The target is an antibiotic biosynthesis monooxygenase from an actinomycete, possibly one domain of a larger protein. The binder is a nanobody, and residues are numbered sequentially along each chain.

Target sequence: MFAVTRLRVPEDDVPAFTAAVDALLAALAARPGHRGGDVGRCVDDPALWALVTRWDGVGAYRRALSAAEVKIAGAPVWVHALDEPGVYDPI

Starting nanobody sequence: QVQLVESGGGLVQAGDSLRVSCAGSGFHFRNSNMGWFRQAPGKEREFVASISYTGLTAYADSVRGRFTISRDNAESMMYLQMNSLKPEDTAVYYCAAVVLEERGRDERKVDLYWGQGTQVTVSS

The predicted pose of the binder on its target:
Amino acid sequence: MFAVTRLRVPEDDVPAFTAAVDALLAALAARPGHRGGDVGRCVDDPALWALVTRWDGVGAYRRALSAAEVKIAGAPVWVHALDEPGVYDPI
Amino acid sequence: QVQLVESGGGLVQAGDSLRVSCAGSGFHFRNSNMGWFRQAPGKEREFVASISYTGLTAYADSVRGRFTISRDNAESMMYLQMNSLKPEDTAVYYCAAVVLEERGRDERKVDLYWGQGTQVTVSS
Repeated sequence: MFAVTRLRVPEDDVPAFTAAVDALLAALAARPGHRGGDVGRCVDDPALWALVTRWDGVGAYRRALSAAEVKIAGAPVWVHALDEPGVYDPI
Repeated sequence: QVQLVESGGGLVQAGDSLRVSCAGSGFHFRNSNMGWFRQAPGKEREFVASISYTGLTAYADSVRGRFTISRDNAESMMYLQMNSLKPEDTAVYYCAAVVLEERGRDERKVDLYWGQGTQVTVSS
């Protein structure tokens, strides 16, 4: 499965955001069932970002989000997240 | 030898303020993301607040506007100022540090450390 989180980040916040998302990706990569992750900035709208992570299953993803090191690293990232569904079953 | 030592817990009345502290040693404090968690009797440990090594803060909804997390990198200290305390805030408060070590370009190690906890009790 993969998870997609879209985020809206003001230009003034970008340096702190990129440091925070780097720490979050490192914390997620250490969790069981992690298969990859990437973050990108939208070409057509520079305030819009996407965080994509891949996992063995929804359970692995949910357990990773519950880990304290992921909560600490993720909190300053998720404050920018859009309120939308983000968990996908690949075809 | 990573150590985190909390202090400043105690018994207070509803509406009071209290500041808890966390002293860190044995790691690069200024490069570590840190946070506070709490655990009430019969409940799971829950996130309270975090502060990144760049100073960016975040809070659980239940404490936003009442609690303030801060850090002093020179003294290797993290603080949680708790204002307008409620009986629901009664818990053991734990300091946590996330230490990120790079082992080359493609390898990073993430280590999580906990303090022993400090008891905060808020009476009606």

No laboratory measurements were used: the structures, like the effects on binding, are computational predictions.

The first design carried Gly35→Met + Tyr53→Met. In the starting nanobody, Gly35 (CDR1) made only light contact with target Ile72, and Tyr53 (CDR2) brushed target Ala19. Predicted affinity was much lower, and the starting sequence remained the parent sequence. The model could not place this variant reliably, so there were no new contacts to read. Methionine at 35 adds a long side chain where there had been none, which may have crowded the interface; the contribution of Met53 is unresolved.

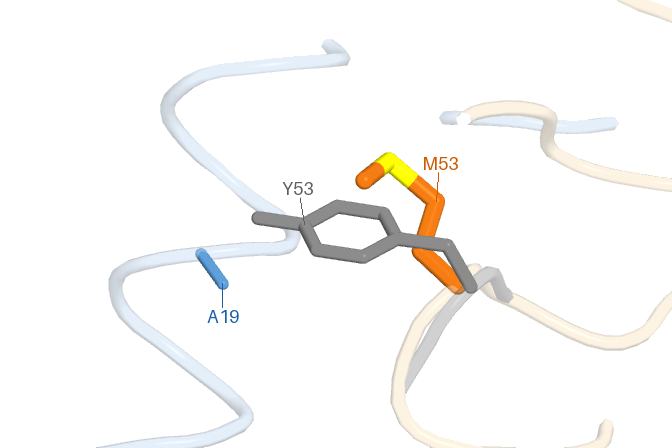
Nanobody Tyr53→Met near target Ala19, with the old side chain gray, the new one orange and the target blue, laid onto the earlier pose. Only one of the repeated predictions is pictured each time, with dashes for its possible hydrogen bonds; the description keeps to bonds found in a majority of the models.

Next came Thr54→Ile + Val98→Leu. Thr54 (CDR2) lightly touched target Ala16 and Ala19, while Val98 (CDR3) lay against Glu69 and Ile72 of the target. Predicted affinity was lower, so neither swap was kept. Both new residues did gain contact: Ile54 with Ala16, and Leu98 with Ala73 as well as Glu69 and Ile72. However, nanobody Ser50 lost its contact with Ile72, and Val110 lost its contact with Glu69. Those losses may have outweighed the gains, but the pair does not show which swap was responsible.

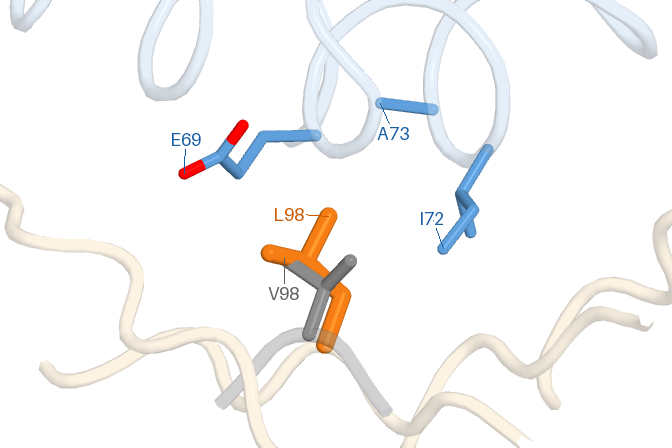
Nanobody Val98→Leu beside target Glu69, Ile72 and Ala73.

The third design combined Gly35→Val + Arg108→Asn. Gly35 sat lightly by target Ile72; Arg108 (CDR3) formed a salt bridge with target Asp22. Predicted affinity fell far below that of the parent sequence, which was retained, and the modelled complex was too uncertain to supply new contacts. Asparagine is uncharged and cannot replace a salt bridge, a likely part of the loss, although Val35 may have contributed too.

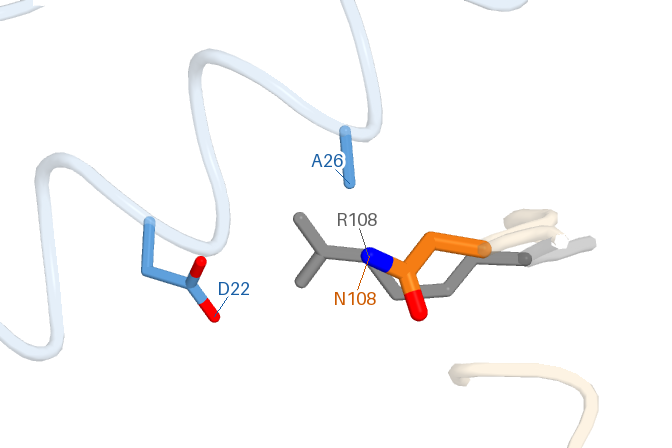
Nanobody Arg108→Asn, laid onto the earlier pose, with target Asp22 and Ala26.

Asn33→Phe + Ser50→Tyr followed. Asn33 (CDR1) had light contact with target Ala23, Ile72 and Ala73, and Ser50 (CDR2) rested on Ile72. The result was a much lower predicted affinity, leaving the parent sequence unchanged. No dependable arrangement emerged for the two aromatic residues. Both are far larger than the side chains they replaced, so crowding around Ile72 is a plausible cause.

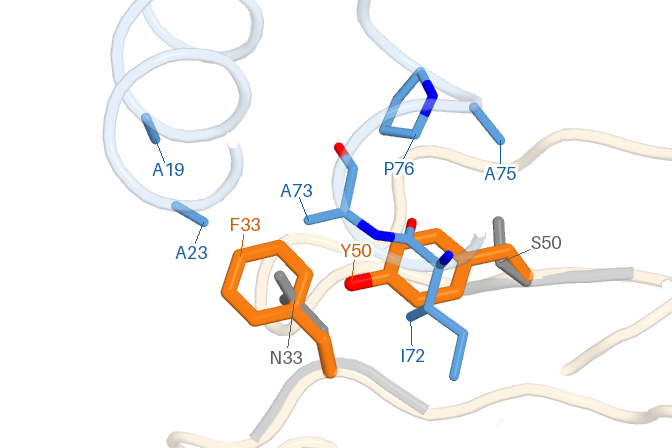
Nanobody Ser50→Tyr and Asn33→Phe, laid onto the earlier pose, with target Ala19, Ala23, Ile72, Ala73, Ala75 and Pro76.

Position 33 changed again in Asn33→Ile + Val98→Leu + Arg105→Gly. Asn33 and Val98 had the contacts already described, and Arg105 (CDR3) had no steady contact with the target. This time predicted affinity was higher, and all three swaps entered the parent sequence. Ile33 now packed against target Ile72 and Ala73, and Leu98 reached Glu69, Ile72 and Ala73. Nanobody Leu100 gained Ala23, while Val110 lost Glu69. Replacing a polar side chain with a greasy one beside Ile72 and Ala73 probably helped, but the three swaps were not separated.

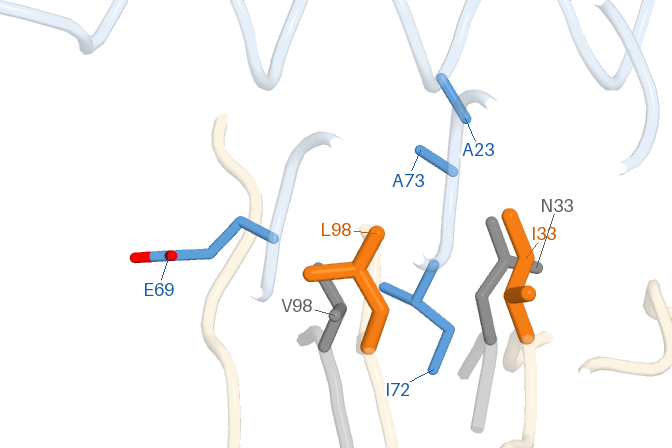
Nanobody Val98→Leu and Asn33→Ile with target Ala23, Glu69, Ile72 and Ala73.

From this parent sequence came Leu56→Ser + Ala58→Tyr + Leu98→Ala. Leu56 (CDR2) packed against target Pro76, Ala58 (CDR2) met Ala75 and Pro76, and Leu98 covered Glu69, Ile72 and Ala73. Predicted affinity was much lower, and none of the swaps was carried forward. The pose was not trustworthy enough to yield contacts. Two swaps trimmed greasy side chains and the third added a bulky ring beside Ala75 and Pro76; any of these could have hurt.

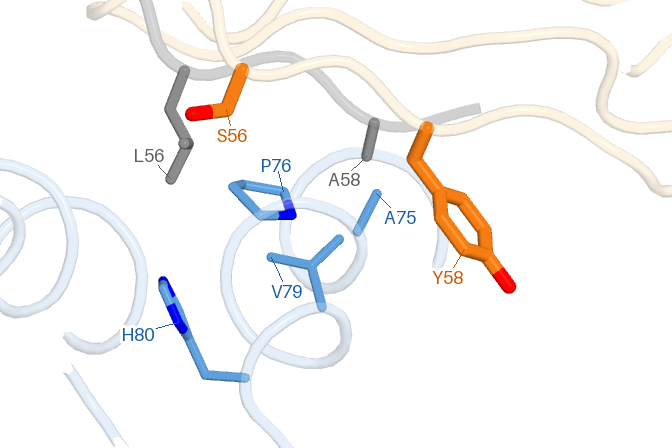
Nanobody Ala58→Tyr and Leu56→Ser, laid onto the earlier pose, with target Ala75, Pro76, Val79 and His80.

Ile33→Trp + Arg108→Asn was tried next. Ile33 contacted target Ile72 and Ala73, and Arg108 both packed against Asp22 and held it by a salt bridge. Predicted affinity dropped sharply, so the parent sequence stood. Again the model gave no settled interface. Losing the positive charge facing Asp22 fits the drop, as does the much greater bulk of tryptophan at 33.

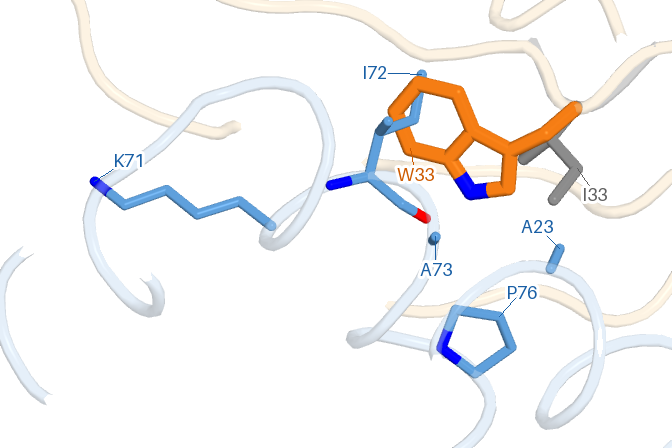
Nanobody Ile33→Trp, laid onto the earlier pose, with target Ala23, Lys71, Ile72, Ala73 and Pro76.

Thr57→Pro + Leu100→Ile paired a CDR2 residue that had no steady target contact with a CDR3 residue resting on target Ala23. Predicted affinity was much higher, and both swaps joined the parent sequence. Ile100 touched Ala26 as well as Ala23, and nanobody Arg108 added a hydrogen bond to the backbone of Asp22 through its side chain. Isoleucine is as greasy as leucine but differently shaped, which may suit these two alanines better. Pro57 still lacked steady contact, so its share is unknown.

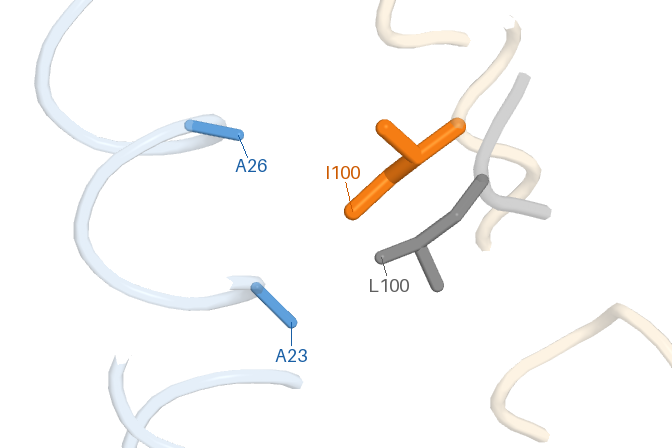
Nanobody Leu100→Ile against target Ala23 and Ala26.

The following design held Gly35→Arg + Val110→Phe. Gly35 still lay lightly near target Ile72, while Val110 (CDR3) packed against Ala26, Ala27 and Ala30. Predicted affinity was far lower, and the parent sequence did not change. The variant's binding mode could not be resolved with confidence. Arginine brings both size and charge to a spot occupied by glycine, and phenylalanine is much larger than valine; either may have disturbed the fit.

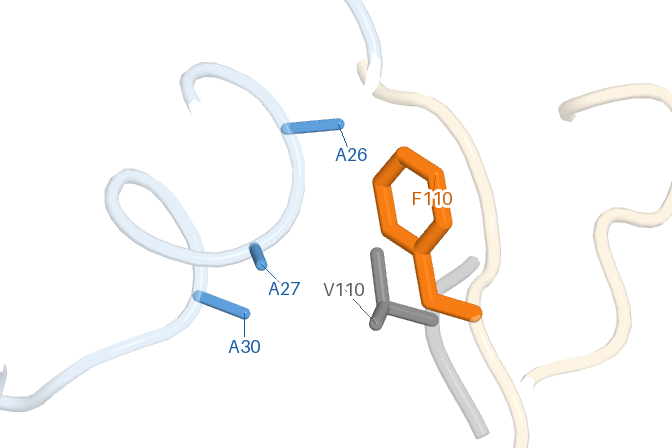
Nanobody Val110→Phe, laid onto the earlier pose, with target Ala26, Ala27 and Ala30.

Gly35→Trp + Tyr53→Ile altered one residue near target Ile72 and another, Tyr53, that lightly touched Ala23. This brought another large fall in predicted affinity, and the parent sequence was kept. No reliable contacts could be assigned. The largest natural side chain at position 35 was probably too bulky, though the effect of Ile53 cannot be separated from it.

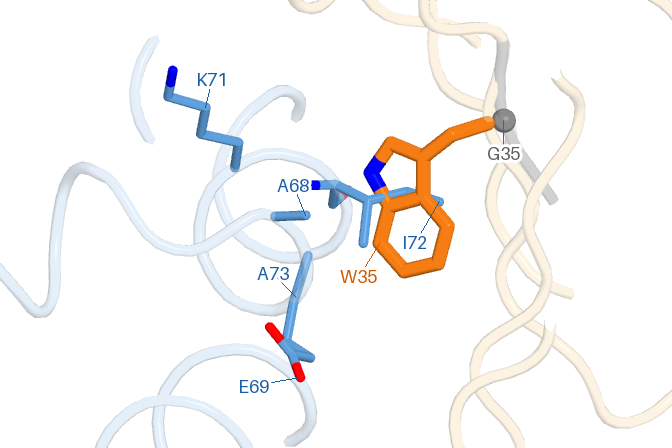
Nanobody Gly35→Trp, laid onto the earlier pose, with target Ala68, Glu69, Lys71, Ile72 and Ala73.

Three swaps came together in Ile33→Tyr + Ile100→Leu + Val110→Ile. Before them, Ile33 packed on target Ile72, Ile100 on Ala23 and Ala26, and Val110 on Ala26, Ala27 and Ala30. Predicted affinity was much lower, so the design was set aside. Here the model did show contacts. Tyr33 met Ala23 instead of Ile72, Leu100 kept only Ala23, and Ile110 lost Ala30. Nanobody Tyr53 gained Ala19, but Phe47 lost Ile72, Ala58 lost Pro76, and Arg108 lost its hydrogen bond to Asp22. This broad loss of contact fits the result without singling out one swap.

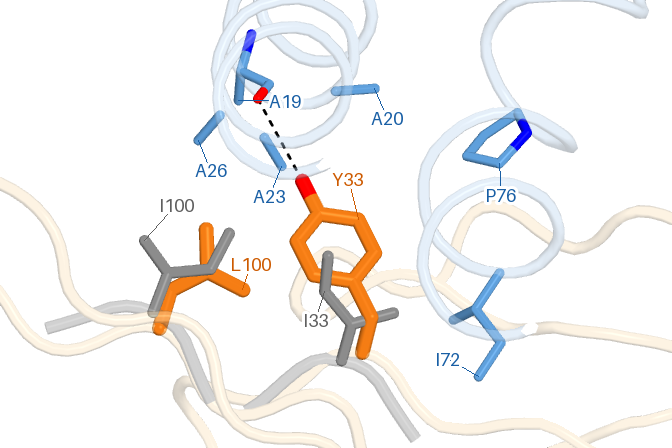
Nanobody Ile33→Tyr and Ile100→Leu with target Ala19, Ala20, Ala23, Ala26, Ile72 and Pro76.

Met34→Ile + Gly35→Asp + Ile100→Gln came next. Met34 and Gly35, both in CDR1, lightly touched target Ile72; Ile100 packed against Ala23 and Ala26. Predicted affinity was again much lower, and the parent sequence persisted. The new interface remained undefined. Polar glutamine is a poor match for two alanines, and a charged aspartate is similarly ill suited to Ile72, so both are suspects.

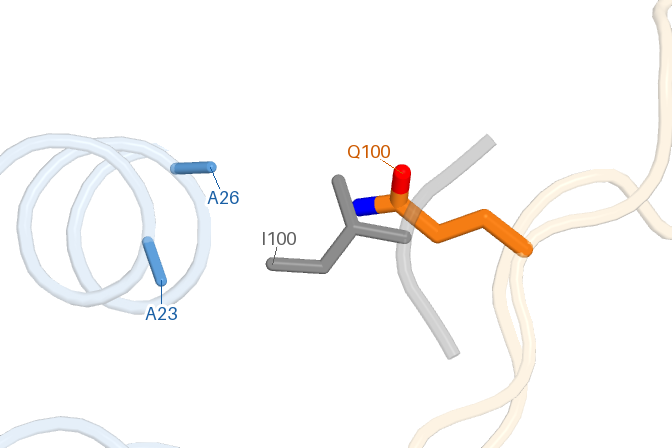
Nanobody Ile100→Gln, laid onto the earlier pose, with target Ala23 and Ala26.

With Leu98→Asp + Val110→Arg, two greasy CDR3 residues became charged. Leu98 had covered target Glu69, Ile72 and Ala73, and Val110 had covered Ala26, Ala27 and Ala30. Predicted affinity was far lower; neither swap was retained. The model offered no firm placement. Burying charge against nonpolar residues is generally costly, and Asp98 would also bring a negative charge near Glu69.

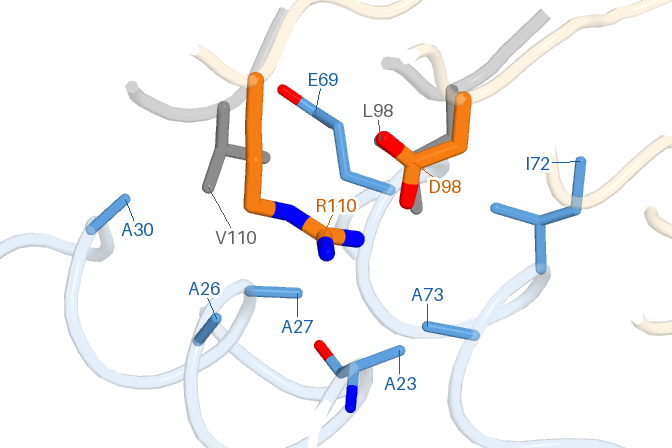
Nanobody Val110→Arg and Leu98→Asp with target Ala23, Ala26, Ala27, Ala30, Glu69, Ile72 and Ala73.

His28→Thr + Ile33→Tyr returned tyrosine to position 33. His28 (CDR1) had no steady target contact, and Ile33 packed against target Ile72. Predicted affinity was much lower, and the parent sequence was left alone. Yet Tyr33 touched Ala23, Ile72 and Ala73, and nanobody Ser50 gained both packing and a side-chain hydrogen bond to the backbone of Ile72. Only Phe47's contact with Ile72 disappeared. The contacts do not explain so large a drop.

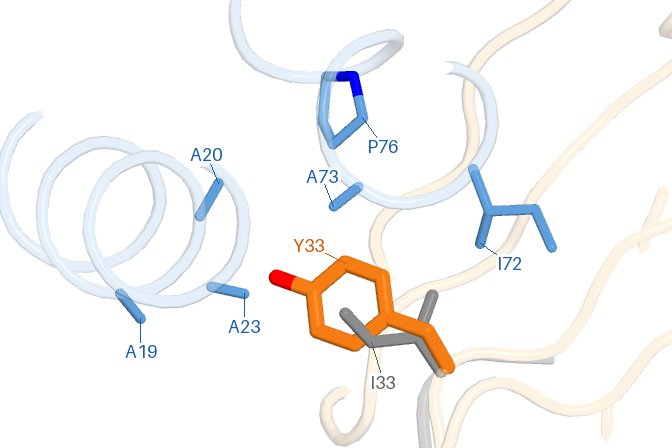
Nanobody Ile33→Tyr with target Ala19, Ala20, Ala23, Ile72, Ala73 and Pro76.

Ile33→Val + Arg108→His was a milder pair. Ile33 sat against target Ile72, and Arg108 held Asp22 through a salt bridge and a hydrogen bond to its backbone. Predicted affinity was lower, though not drastically, and the parent sequence stayed in place. Val33 kept Ile72, and Ser50 again gained packing and a hydrogen bond there. His108 packed against Ala26 instead of holding Asp22; that lost polar anchor is the likeliest reason.

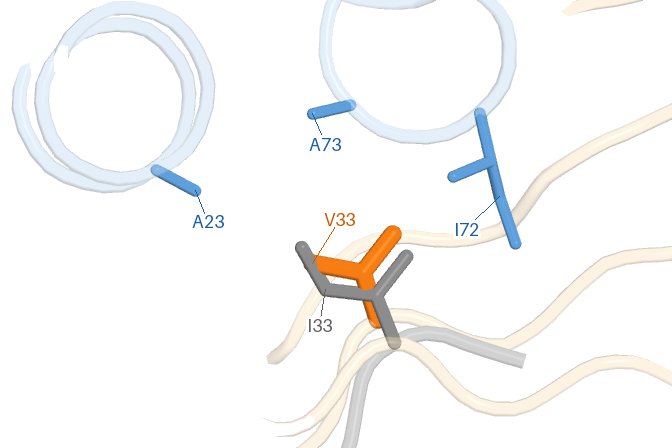
Nanobody Ile33→Val with target Ala23, Ile72 and Ala73.

Leu98→Arg + Arg108→Asn moved a positive charge into one CDR3 position and removed it from another. Leu98 had packed against target Glu69, Ile72 and Ala73; Arg108 had held Asp22. Predicted affinity was much lower, so the parent sequence was unchanged. No confident interface was modelled. Even with Glu69 nearby, Arg98 did not rescue the pair, perhaps because Ile72 and Ala73 favor a greasy neighbor and Asp22 had lost its charged partner.

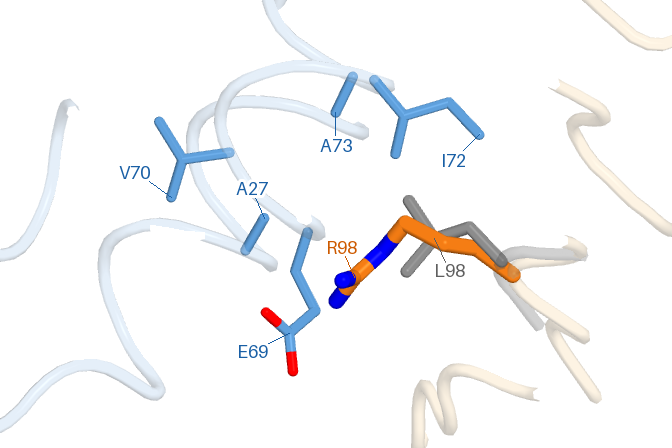
Nanobody Leu98→Arg, laid onto the earlier pose, with target Ala27, Glu69, Val70, Ile72 and Ala73.

Ala58→Gly + Glu107→Arg joined a CDR2 residue packed against target Ala75 and Pro76 with a CDR3 residue lacking steady target contact. Predicted affinity was higher, and both swaps were adopted. Gly58 only grazed Ala75, Pro76 and Val79, but Ser50 gained packing and a hydrogen bond to the backbone of Ile72, and Ser52 gained Pro76. Phe47 lost Ile72. The smaller glycine may have let its neighbors settle closer. Arg107 still had no steady contact, so its role is unclear.

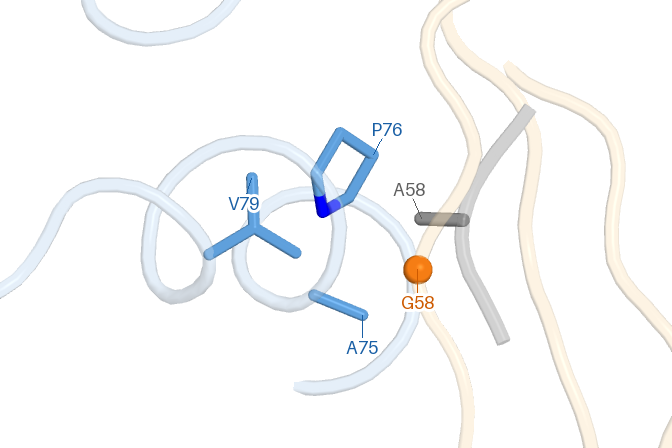
Nanobody Ala58→Gly with target Ala75, Pro76 and Val79.

That last design was the overall best, with a predicted affinity much higher than the starting sequence's. It carried Asn33→Ile, Thr57→Pro, Ala58→Gly, Val98→Leu, Leu100→Ile, Arg105→Gly and Glu107→Arg.

Best nanobody sequence: QVQLVESGGGLVQAGDSLRVSCAGSGFHFRNSIMGWFRQAPGKEREFVASISYTGLPGYADSVRGRFTISRDNAESMMYLQMNSLKPEDTAVYYCAALVIEERGGDRRKVDLYWGQGTQVTVSS

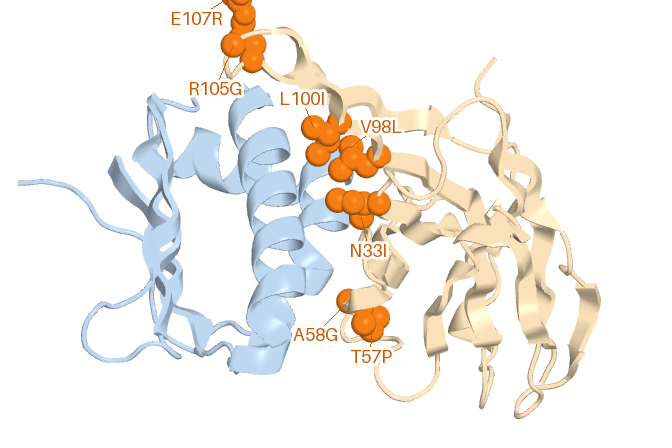
The whole complex, with the target pale blue, the nanobody pale orange and the side chains that differ from the start shown as orange spheres.

The predictions favor a binder that lays a mostly greasy surface over this target's alanine-rich helices and anchors it with one charge. Nanobody position 33 wants a medium-sized aliphatic residue against Ile72 and Ala73: isoleucine did well, while designs with phenylalanine, tryptophan or tyrosine fell far behind. Position 98 suits leucine beside Glu69, Ile72 and Ala73, although it also appeared in one weaker pair; alanine, aspartate and arginine all came in much weaker combinations. Position 100 favors isoleucine over Ala23 and Ala26, and position 110 favors valine over Ala26, Ala27 and Ala30.

Arg108 is best left to hold Asp22, since every design that replaced it was predicted to bind less well. Gly35 is best left small, as five different replacements all accompanied large losses. Position 58 seems to want little bulk near Ala75 and Pro76, and Ser50 can then reach the backbone of Ile72, though that contact alone did not secure a better prediction. Things to avoid are large aromatics at 33, charge at 98 or 110, and polar glutamine at 100. Because every design combined swaps, these are leanings rather than isolated effects, and the value of Pro57, Gly105 and Arg107 remains open.